Design review of a minibinder against UPF0102 protein A2Z12_06245

An arginine on a loop between two strands is the most distinctive residue of this site on UPF0102 protein A2Z12_06245, from unclassified Actinomycetota. The starting design, an 85-residue minibinder, meets it with packing, hydrogen bonds and a salt bridge.

Target sequence: MQASRRHLGAVGESVALGFLSRRGARLVARNLACPCGEIDLLVSVDGLLVAVEVKTRVGGDPADQFTVAKQRAMREAAASLHPRPDRVDLVTVRFDRSGATMRWIRSVL

Starting binder sequence: SAEEARRRAAEEARRILARLYRELEEAGGDLEETLRILASAMKEYLRVQQEAEEESGEPSDIFKVPFDLKRFSGFEELYKRFIEQ

Predicted complex (target, then binder):
Amino acid sequence: MQASRRHLGAVGESVALGFLSRRGARLVARNLACPCGEIDLLVSVDGLLVAVEVKTRVGGDPADQFTVAKQRAMREAAASLHPRPDRVDLVTVRFDRSGATMRWIRSVL
Amino acid sequence: SAEEARRRAAEEARRILARLYRELEEAGGDLEETLRILASAMKEYLRVQQEAEEESGEPSDIFKVPFDLKRFSGFEELYKRFIEQ
Repeated sequence: MQASRRHLGAVGESVALGFLSRRGARLVARNLACPCGEIDLLVSVDGLLVAVEVKTRVGGDPADQFTVAKQRAMREAAASLHPRPDRVDLVTVRFDRSGATMRWIRSVL
Repeated sequence: SAEEARRRAAEEARRILARLYRELEEAGGDLEETLRILASAMKEYLRVQQEAEEESGEPSDIFKVPFDLKRFSGFEELYKRFIEQ
């Protein structure tokens, strides 16, 4: 179970990074460890430093996994960085029986 | 032209999906291989659609890949694994 979820997450991050890169983002760091958690992607885009959370789900809406608790953890993780990110974004990747959908939601915090 | 770009993209997308279905059948339900194949196909599909968007000048914050995973029994096992657990 845990290995399967890690693989699914890695797939989502890889696809999300590809998507962001084609929208002009440049990867700064990936899976950046922080005392209160991990930042999935740190990118430079539009002259901004942006922390990106990637939520990947099969069947359900991945946005449901961006809970109040996760949002608080992301705020703390982003605040611990030097330089501090200018923005926090969410990328959701949903797999279902009829295909896959990816969404980039800016300024979620 | 934007129409030619969309036509070329649609044709390439069909080839990507056909390869995806073949590779999924060959993976035989192996979870790690299935996920790798899906990721590869999504990234190729993204490239094709982005190239068409660049010609049309209308990038989107939503990206959809229409593949019929119902026809692949290995995906049902993957689906159950992540929904029912």

That arginine is target Arg97, and it lies against the binder's third helix and the loop leading into it. The binder's second helix runs along the target's N-terminal helix, while its strand pairs with the target strand spanning Ala100 to Trp104. All structures and binding outcomes here are computed estimates, and none has been measured. Each mutant is made from the template, meaning the best design so far.

1. The predicted grip of the L35K/L69F mutant on the target loosens sharply. In the template, binder Leu35 rests on target His7 and Leu8, and binder Leu69 holds target Arg97 through packing and a backbone hydrogen bond. The mutant has no reliable bound structure. Burying a lysine's charge is a plausible cause, but the larger ring at position 69 could also contribute.

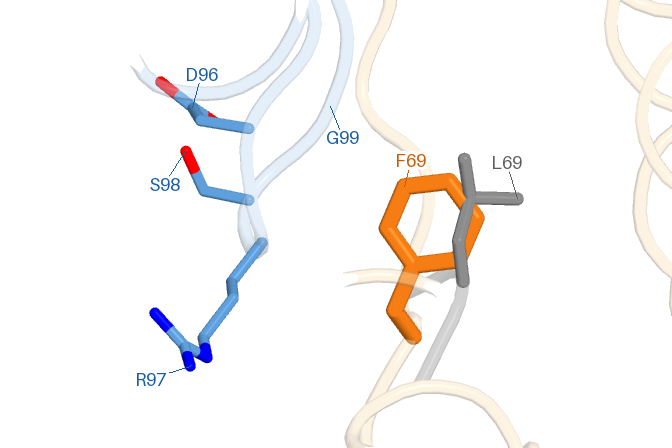
L69F is shown near target Asp96, Arg97, Ser98 and Gly99, with the old side chain gray, the new one orange and the target's residues blue. Dashes in these pictures mark polar contacts in a single prediction; the description keeps to bonds found in a majority of the models.

2. Relative to the template, R47Y/K70Y weakens the modelled association. The tyrosines, in the second helix and the loop after the strand, still touch target Arg22 and Arg97 respectively. However, binder Phe67 and Leu69 lose their backbone hydrogen bonds to target Gly99 and Arg97, which suggests that the loop sits less well.

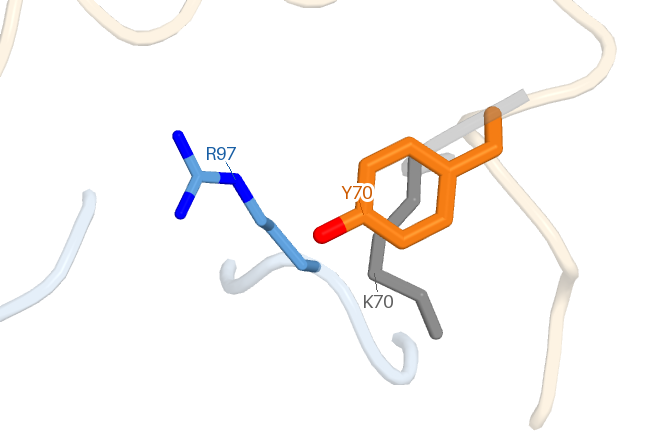
K70Y is shown beside target Arg97.

3. With F67M, predicted affinity improves. Binder Phe67, in the loop after the strand, packs against target Gly99 and hydrogen-bonds to its backbone. Methionine keeps this arrangement and adds a backbone bond to target Ser98, perhaps because a flexible side chain lets the loop settle closer. Binder Phe75 also reaches target Val58, although binder Tyr79 gives up its hydrogen bond to target Arg97. This mutant becomes the template.

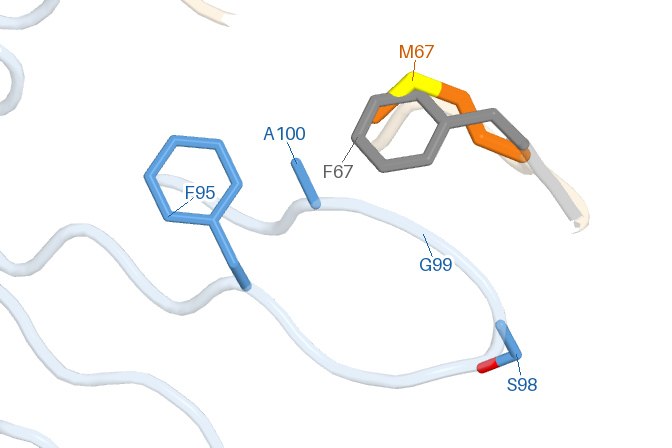
F67M is shown with target Phe95, Ser98, Gly99 and Ala100.

4. The computed grip of the V65N/R81V mutant is far looser. In the template, binder Val65 pairs with the backbone of target Ala100, and Arg81 in the binder's third helix touches target Met1. The mutant cannot be placed on the target with confidence. Asparagine favors strands less than valine does and may undermine the pairing, though neither replacement is tested alone.

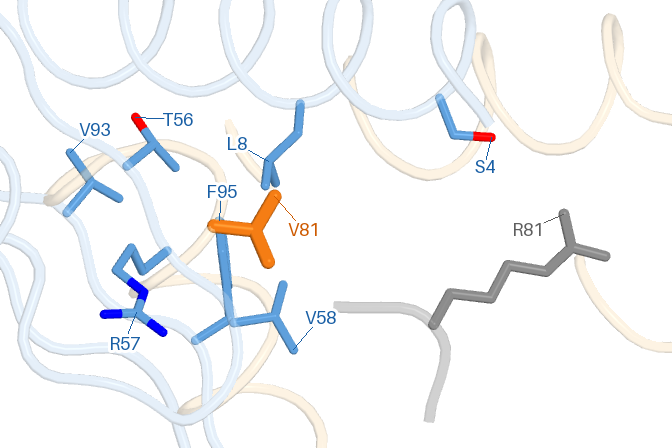
R81V, laid onto the earlier design's pose, is shown with target residues including Ser4, Leu8, Val58 and Phe95.

5. Compared with the template, L69M/E76D weakens the predicted association. Binder Met69 keeps the loop's backbone bond to target Arg97 but drops leucine's contact with target Gly99. In the binder's third helix, Glu76 forms a salt bridge with that arginine, whereas Asp76 has no lasting partner. Aspartate is probably too short to reach, which may account for part of the loss.

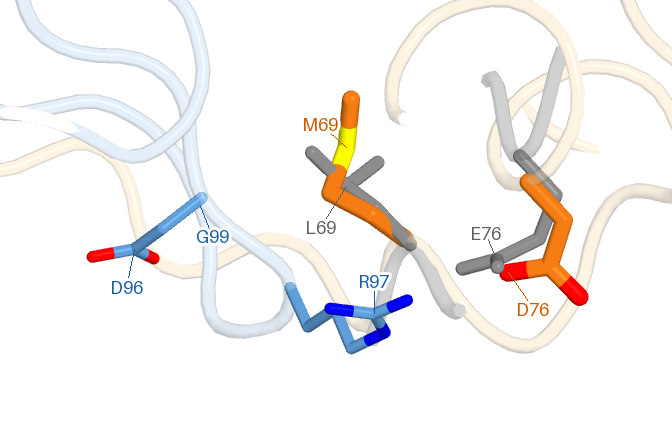
L69M/E76D is shown with target Asp96, Arg97 and Gly99.

6. For F75R, expected affinity worsens greatly. Phe75, in the binder's third helix, sits among target Val58, Phe95, Asp96 and Arg97, and with arginine in its place no dependable complex emerges. The likely reason is that a positive charge fits badly on a partly nonpolar surface next to another arginine.

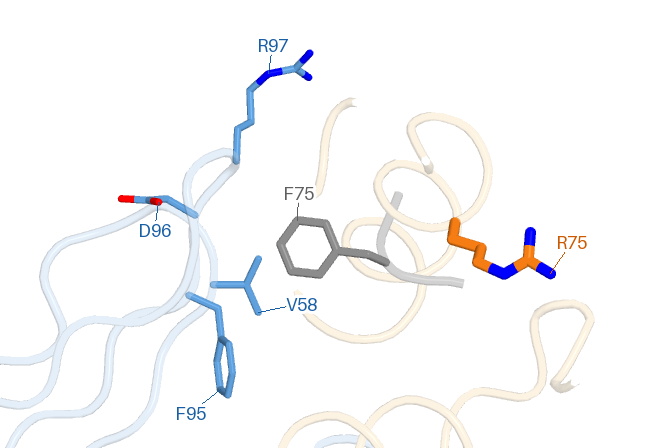
F75R is shown among target Val58, Phe95, Asp96 and Arg97.

7. The modelled grip of the L35A/K64L mutant slackens severely. Binder Leu35 covers target His7 and Leu8 in the template, while Lys64 on the binder's strand only grazes target Ala100 and Thr101. The mutant's position on the target is uncertain. Both mutants lacking Leu35 fare badly, hinting at a need for nonpolar bulk there, but each carries a second replacement.

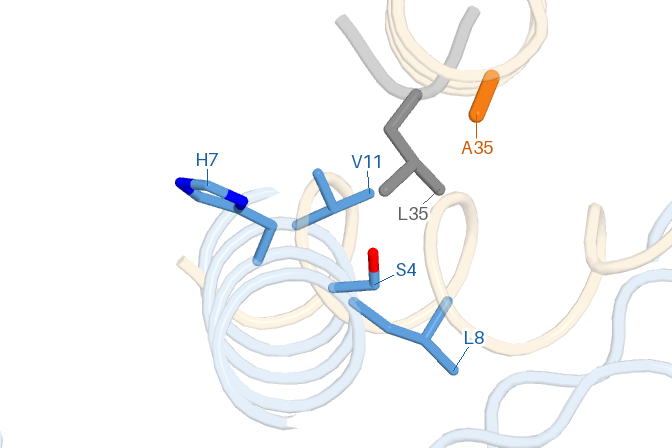
L35A, laid onto the earlier design's pose, is shown with target Ser4, His7, Leu8 and Val11.

8. Against the template, L78F/F82H weakens the computed association. Both replacements lie in the third helix, where Phe78 makes fuller contact with target Val58 than leucine does. Binder His82 hydrogen-bonds to target Ser4 but gives up phenylalanine's packing on target Arg5, Leu8 and Val58. Binder Phe75 also leaves target Val58 and Phe95, so the lost nonpolar contact may outweigh the gains.

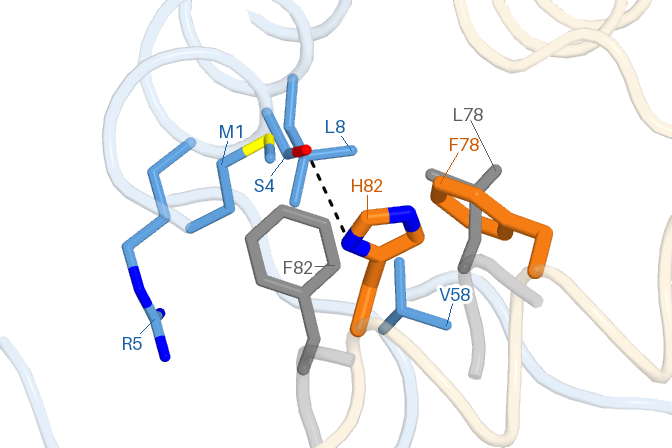
L78F/F82H is shown with target Met1, Ser4, Arg5, Leu8 and Val58.

9. With L38Y, predicted affinity falls steeply. Leu38, in the binder's second helix, leans on target Phe95, and the mutant yields no trustworthy binding arrangement. A space that suits leucine presumably cannot take a longer, rigid ring with a polar tip.

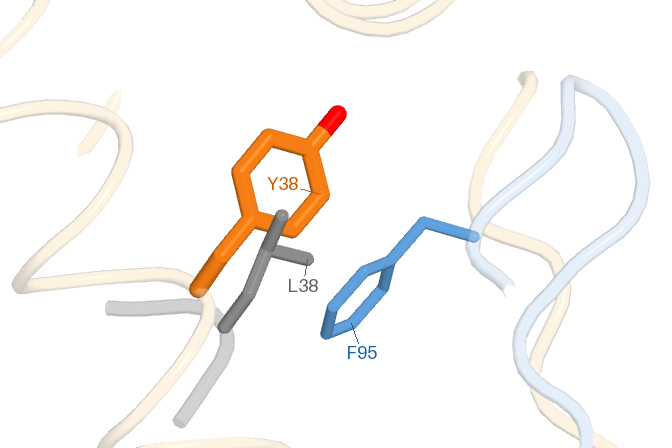
L38Y, laid onto the earlier design's pose, is shown beside target Phe95.

10. The grip of the F75W/Y79L mutant is predicted to loosen. In the binder's third helix, Trp75 stays on target Asp96 and Arg97 but loses Val58 and Phe95. Binder Leu79 keeps target Val58 but lacks tyrosine's reach to Gly59 and Arg97. Both positions cover less of the target, so either could be responsible.

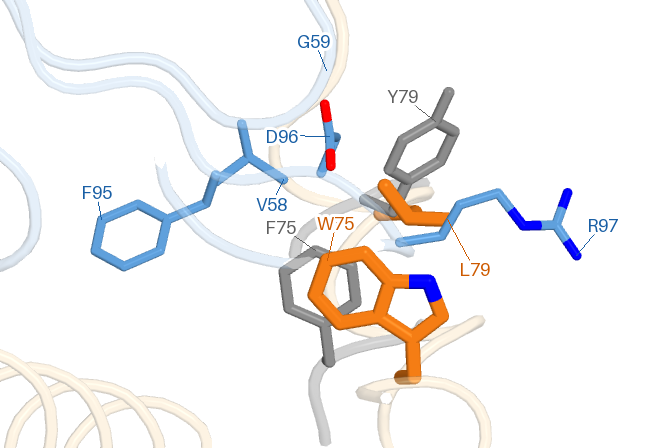
F75W/Y79L is shown with target Val58, Gly59, Phe95, Asp96 and Arg97.

11. Relative to the template, I62T/F82Y strengthens the modelled association. On the binder's strand, Thr62 retains isoleucine's branched shape and its contact with target Arg103. Binder Tyr82 lets go of target Ser4 but, unlike histidine, stays against target Arg5, Leu8 and Val58. The new contacts arise elsewhere: binder Gln50 packs against target Phe19 and bonds to its backbone, and binder Asp61 gains a salt bridge with target Arg23. Neither replacement can be credited alone, and both pass into the template.

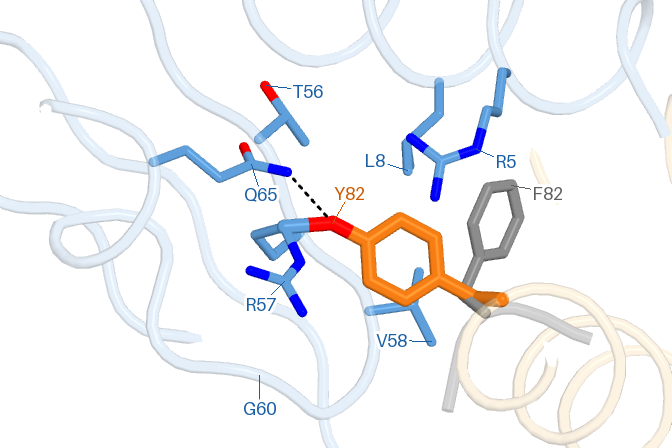
F82Y is shown with target residues including Arg5, Leu8, Thr56 and Val58.

12. For Y79F, computed affinity worsens sharply. Without the hydroxyl, this ring in the third helix still meets target Val58 and Arg97 but loses Gly59 and Asp96. The newly gained contacts of binder Gln50 and Asp61 also disappear. A polar tip may help seat this side chain between the target's loops, although the template shows no steady hydrogen bond from it.

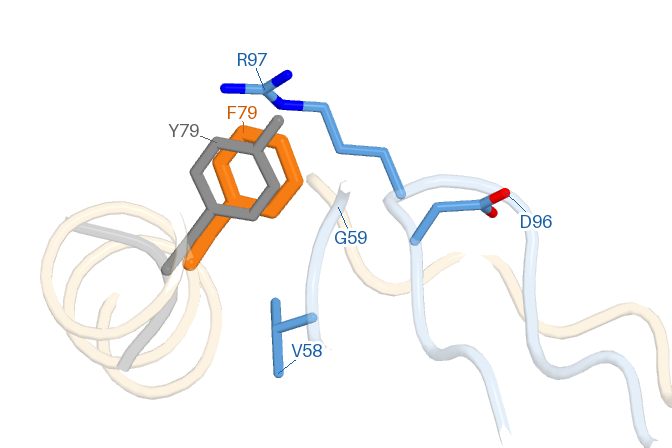
Y79F is shown with target Val58, Gly59, Asp96 and Arg97.

13. The predicted grip of the T34V/R81H mutant tightens. Position 34, in the binder's second helix, has no persistent target contact with either residue, and binder His81 touches target Met1 as arginine does. Binder Tyr82 even loses target Arg5, so the contacts do not explain the gain. Better packing within the binder is one possibility. Both replacements are carried forward.

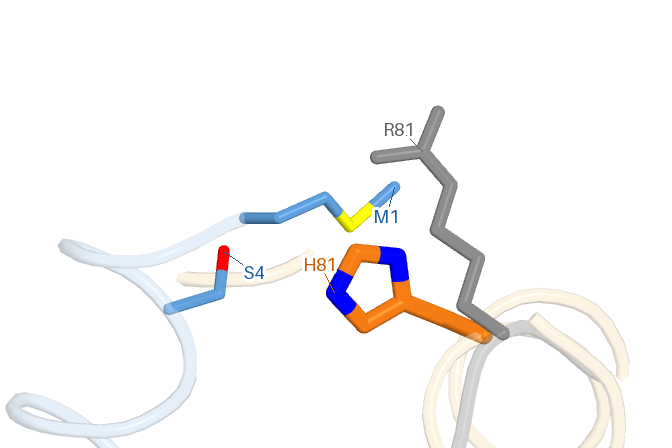
R81H is shown with target Met1 and Ser4.

14. Compared with the template, L31V/A39G weakens the expected association. In the binder's second helix, Val31 brushes target Ser4, where leucine has no steady contact. Binder Ala39 sits against target Val11, but glycine only skims Val11 and Val15, and binder Met42 leaves target Thr101 and Met102 while gaining Phe95. Glycine removes a methyl group and tends to destabilize helices, but this pair does not establish it as the cause.

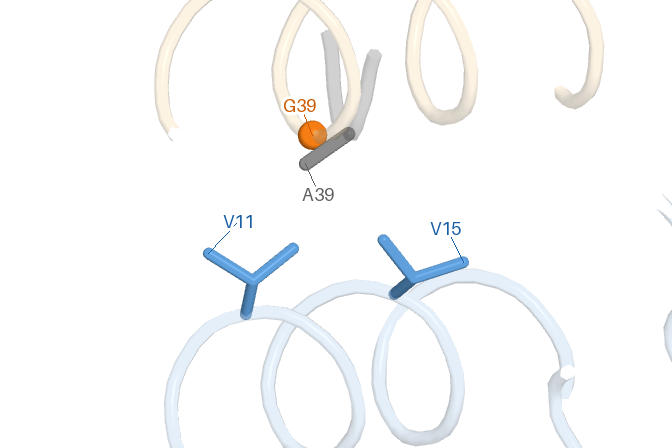
A39G is shown with target Val11 and Val15.

15. With P59L, predicted affinity drops greatly. Pro59, in the loop before the binder's strand, lightly touches target Arg23, and leucine makes similarly faint contact with target Arg22. Binder Gln50 trades its hold on target Phe19 for a hydrogen bond to Arg23, while binder Leu46 gains target Phe19 and Met102. Proline's rigidity may matter more than its own contact, by setting the path from helix to strand.

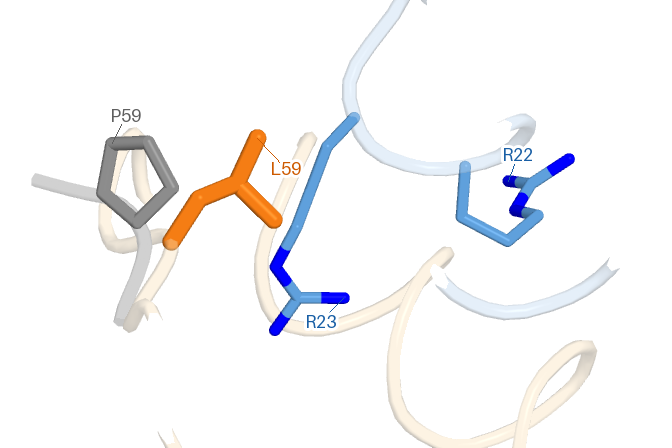
P59L is shown with target Arg22 and Arg23.

16. The modelled grip of the P59L/Y79E mutant loosens, though less than with P59L alone. Binder Leu59 remains at the fringe, and binder Gln50 again loses target Phe19. Binder Glu79 gives up tyrosine's contact with target Gly59, keeps Val58 and Arg97, and forms a salt bridge with the latter. That charge pairing may explain the partial recovery, but Y79E is untested with Pro59 in place.

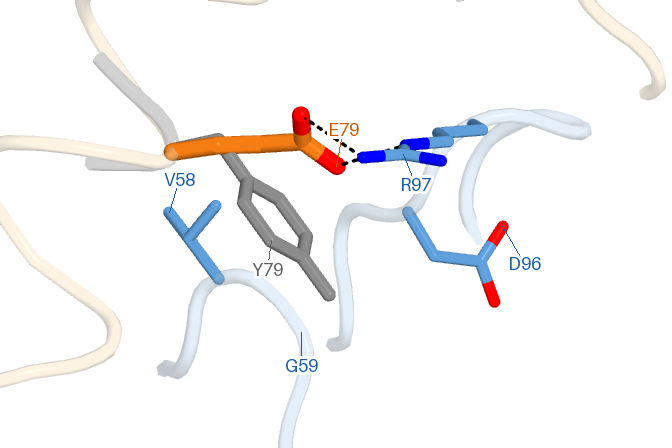
Y79E is shown with target Val58, Gly59, Asp96 and Arg97.

17. Relative to the template, E54R leaves the predicted association about the same. Glu54, in the binder's second helix, hardly reaches target Arg22, whereas arginine hydrogen-bonds to its backbone. Binder Gln50 gains a bond to the same residue. Competition from water or repulsion between the arginines may cancel these gains, and the replacement is not kept.

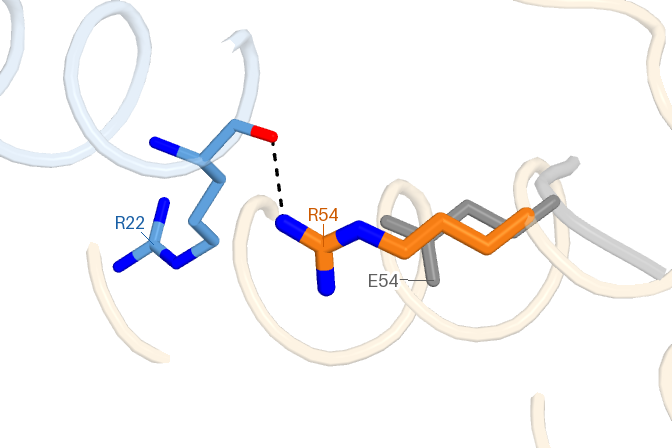
E54R is shown beside target Arg22.

18. For E53G/D61Y, expected affinity worsens severely. Glycine removes the faint contact between binder Glu53, in the second helix, and target Arg23. Binder Asp61, just before the strand, forms salt bridges with target Arg23 and Arg106 and a backbone bond with Trp104, whereas tyrosine merely grazes target Phe19 and Met102. The binder shifts, and its Ser60 and Met67 lose backbone bonds to target Arg23 and Ser98. Losing the carboxylate is a likely cause, though a glycine in the helix may contribute.

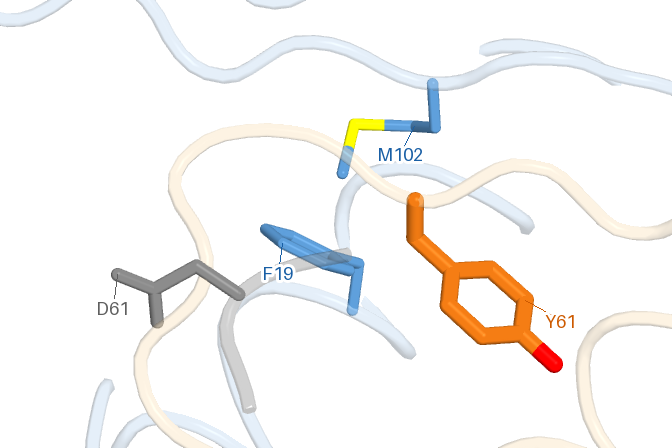
D61Y is shown with target Phe19 and Met102, with the old binder laid onto the new pose.

19. The computed grip of the L31V mutant loosens greatly. Leu31, in the binder's second helix, has no steady target contact, and valine only brushes target Ser4. Farther away, binder Gln50 loses target Phe19 and binder Met42 loses target Thr101, while other contacts form. The local contacts do not explain so large a loss, though valine's weaker preference for helices could play a part. Since L31V/A39G fares less badly, A39G appears to soften the effect.

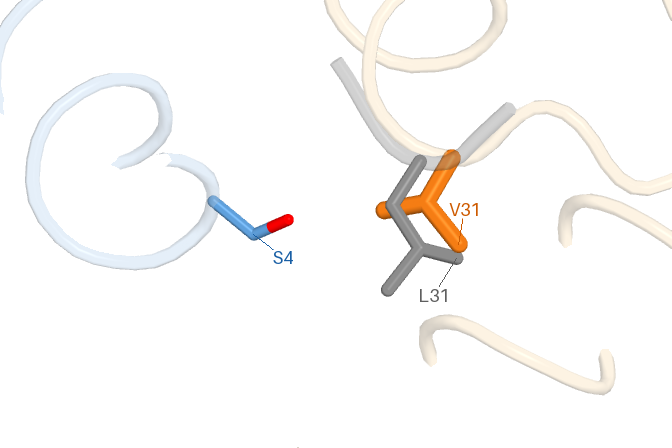
L31V is shown beside target Ser4.

The best design overall is mutant 13, which carries T34V/I62T/F67M/R81H/F82Y. It has a confidently modelled interface and is predicted to bind far better than the starting design.

Final binder sequence: SAEEARRRAAEEARRILARLYRELEEAGGDLEEVLRILASAMKEYLRVQQEAEEESGEPSDTFKVPMDLKRFSGFEELYKHYIEQ

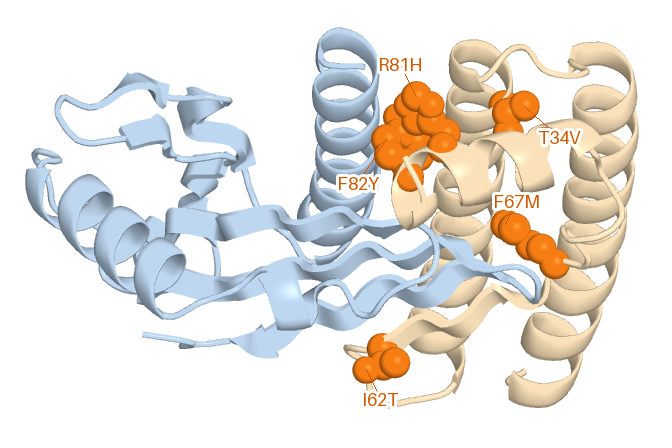
The whole final complex is shown with the target pale blue, the binder pale orange and the side chains that differ from the start as orange spheres.

The predictions favor a binder that surrounds target Arg97 and follows the adjoining strand with backbone hydrogen bonds. On the binder, that means a flexible methionine at 67, phenylalanine at 75, an acid as long as glutamate at 76, and tyrosine over phenylalanine at 79. Binder Phe63 and Val65 carry the strand pairing, and the carboxylate of binder Asp61 bridges target Arg23 and Arg106.

Against the target's helix and its Val58 and Phe95, the models favor leucines at binder positions 35 and 38 and a large aromatic ring at 82. They also favor keeping binder Leu31 and Pro59, despite how little these touch the target. The clearest things to avoid are arginine at 75, tyrosine at 38, phenylalanine at 79, valine at 31 and leucine at 59, each of which alone greatly lowers predicted affinity. The preferences at binder positions 35, 61, 65, 76 and 82 are less certain, because they rest on paired replacements.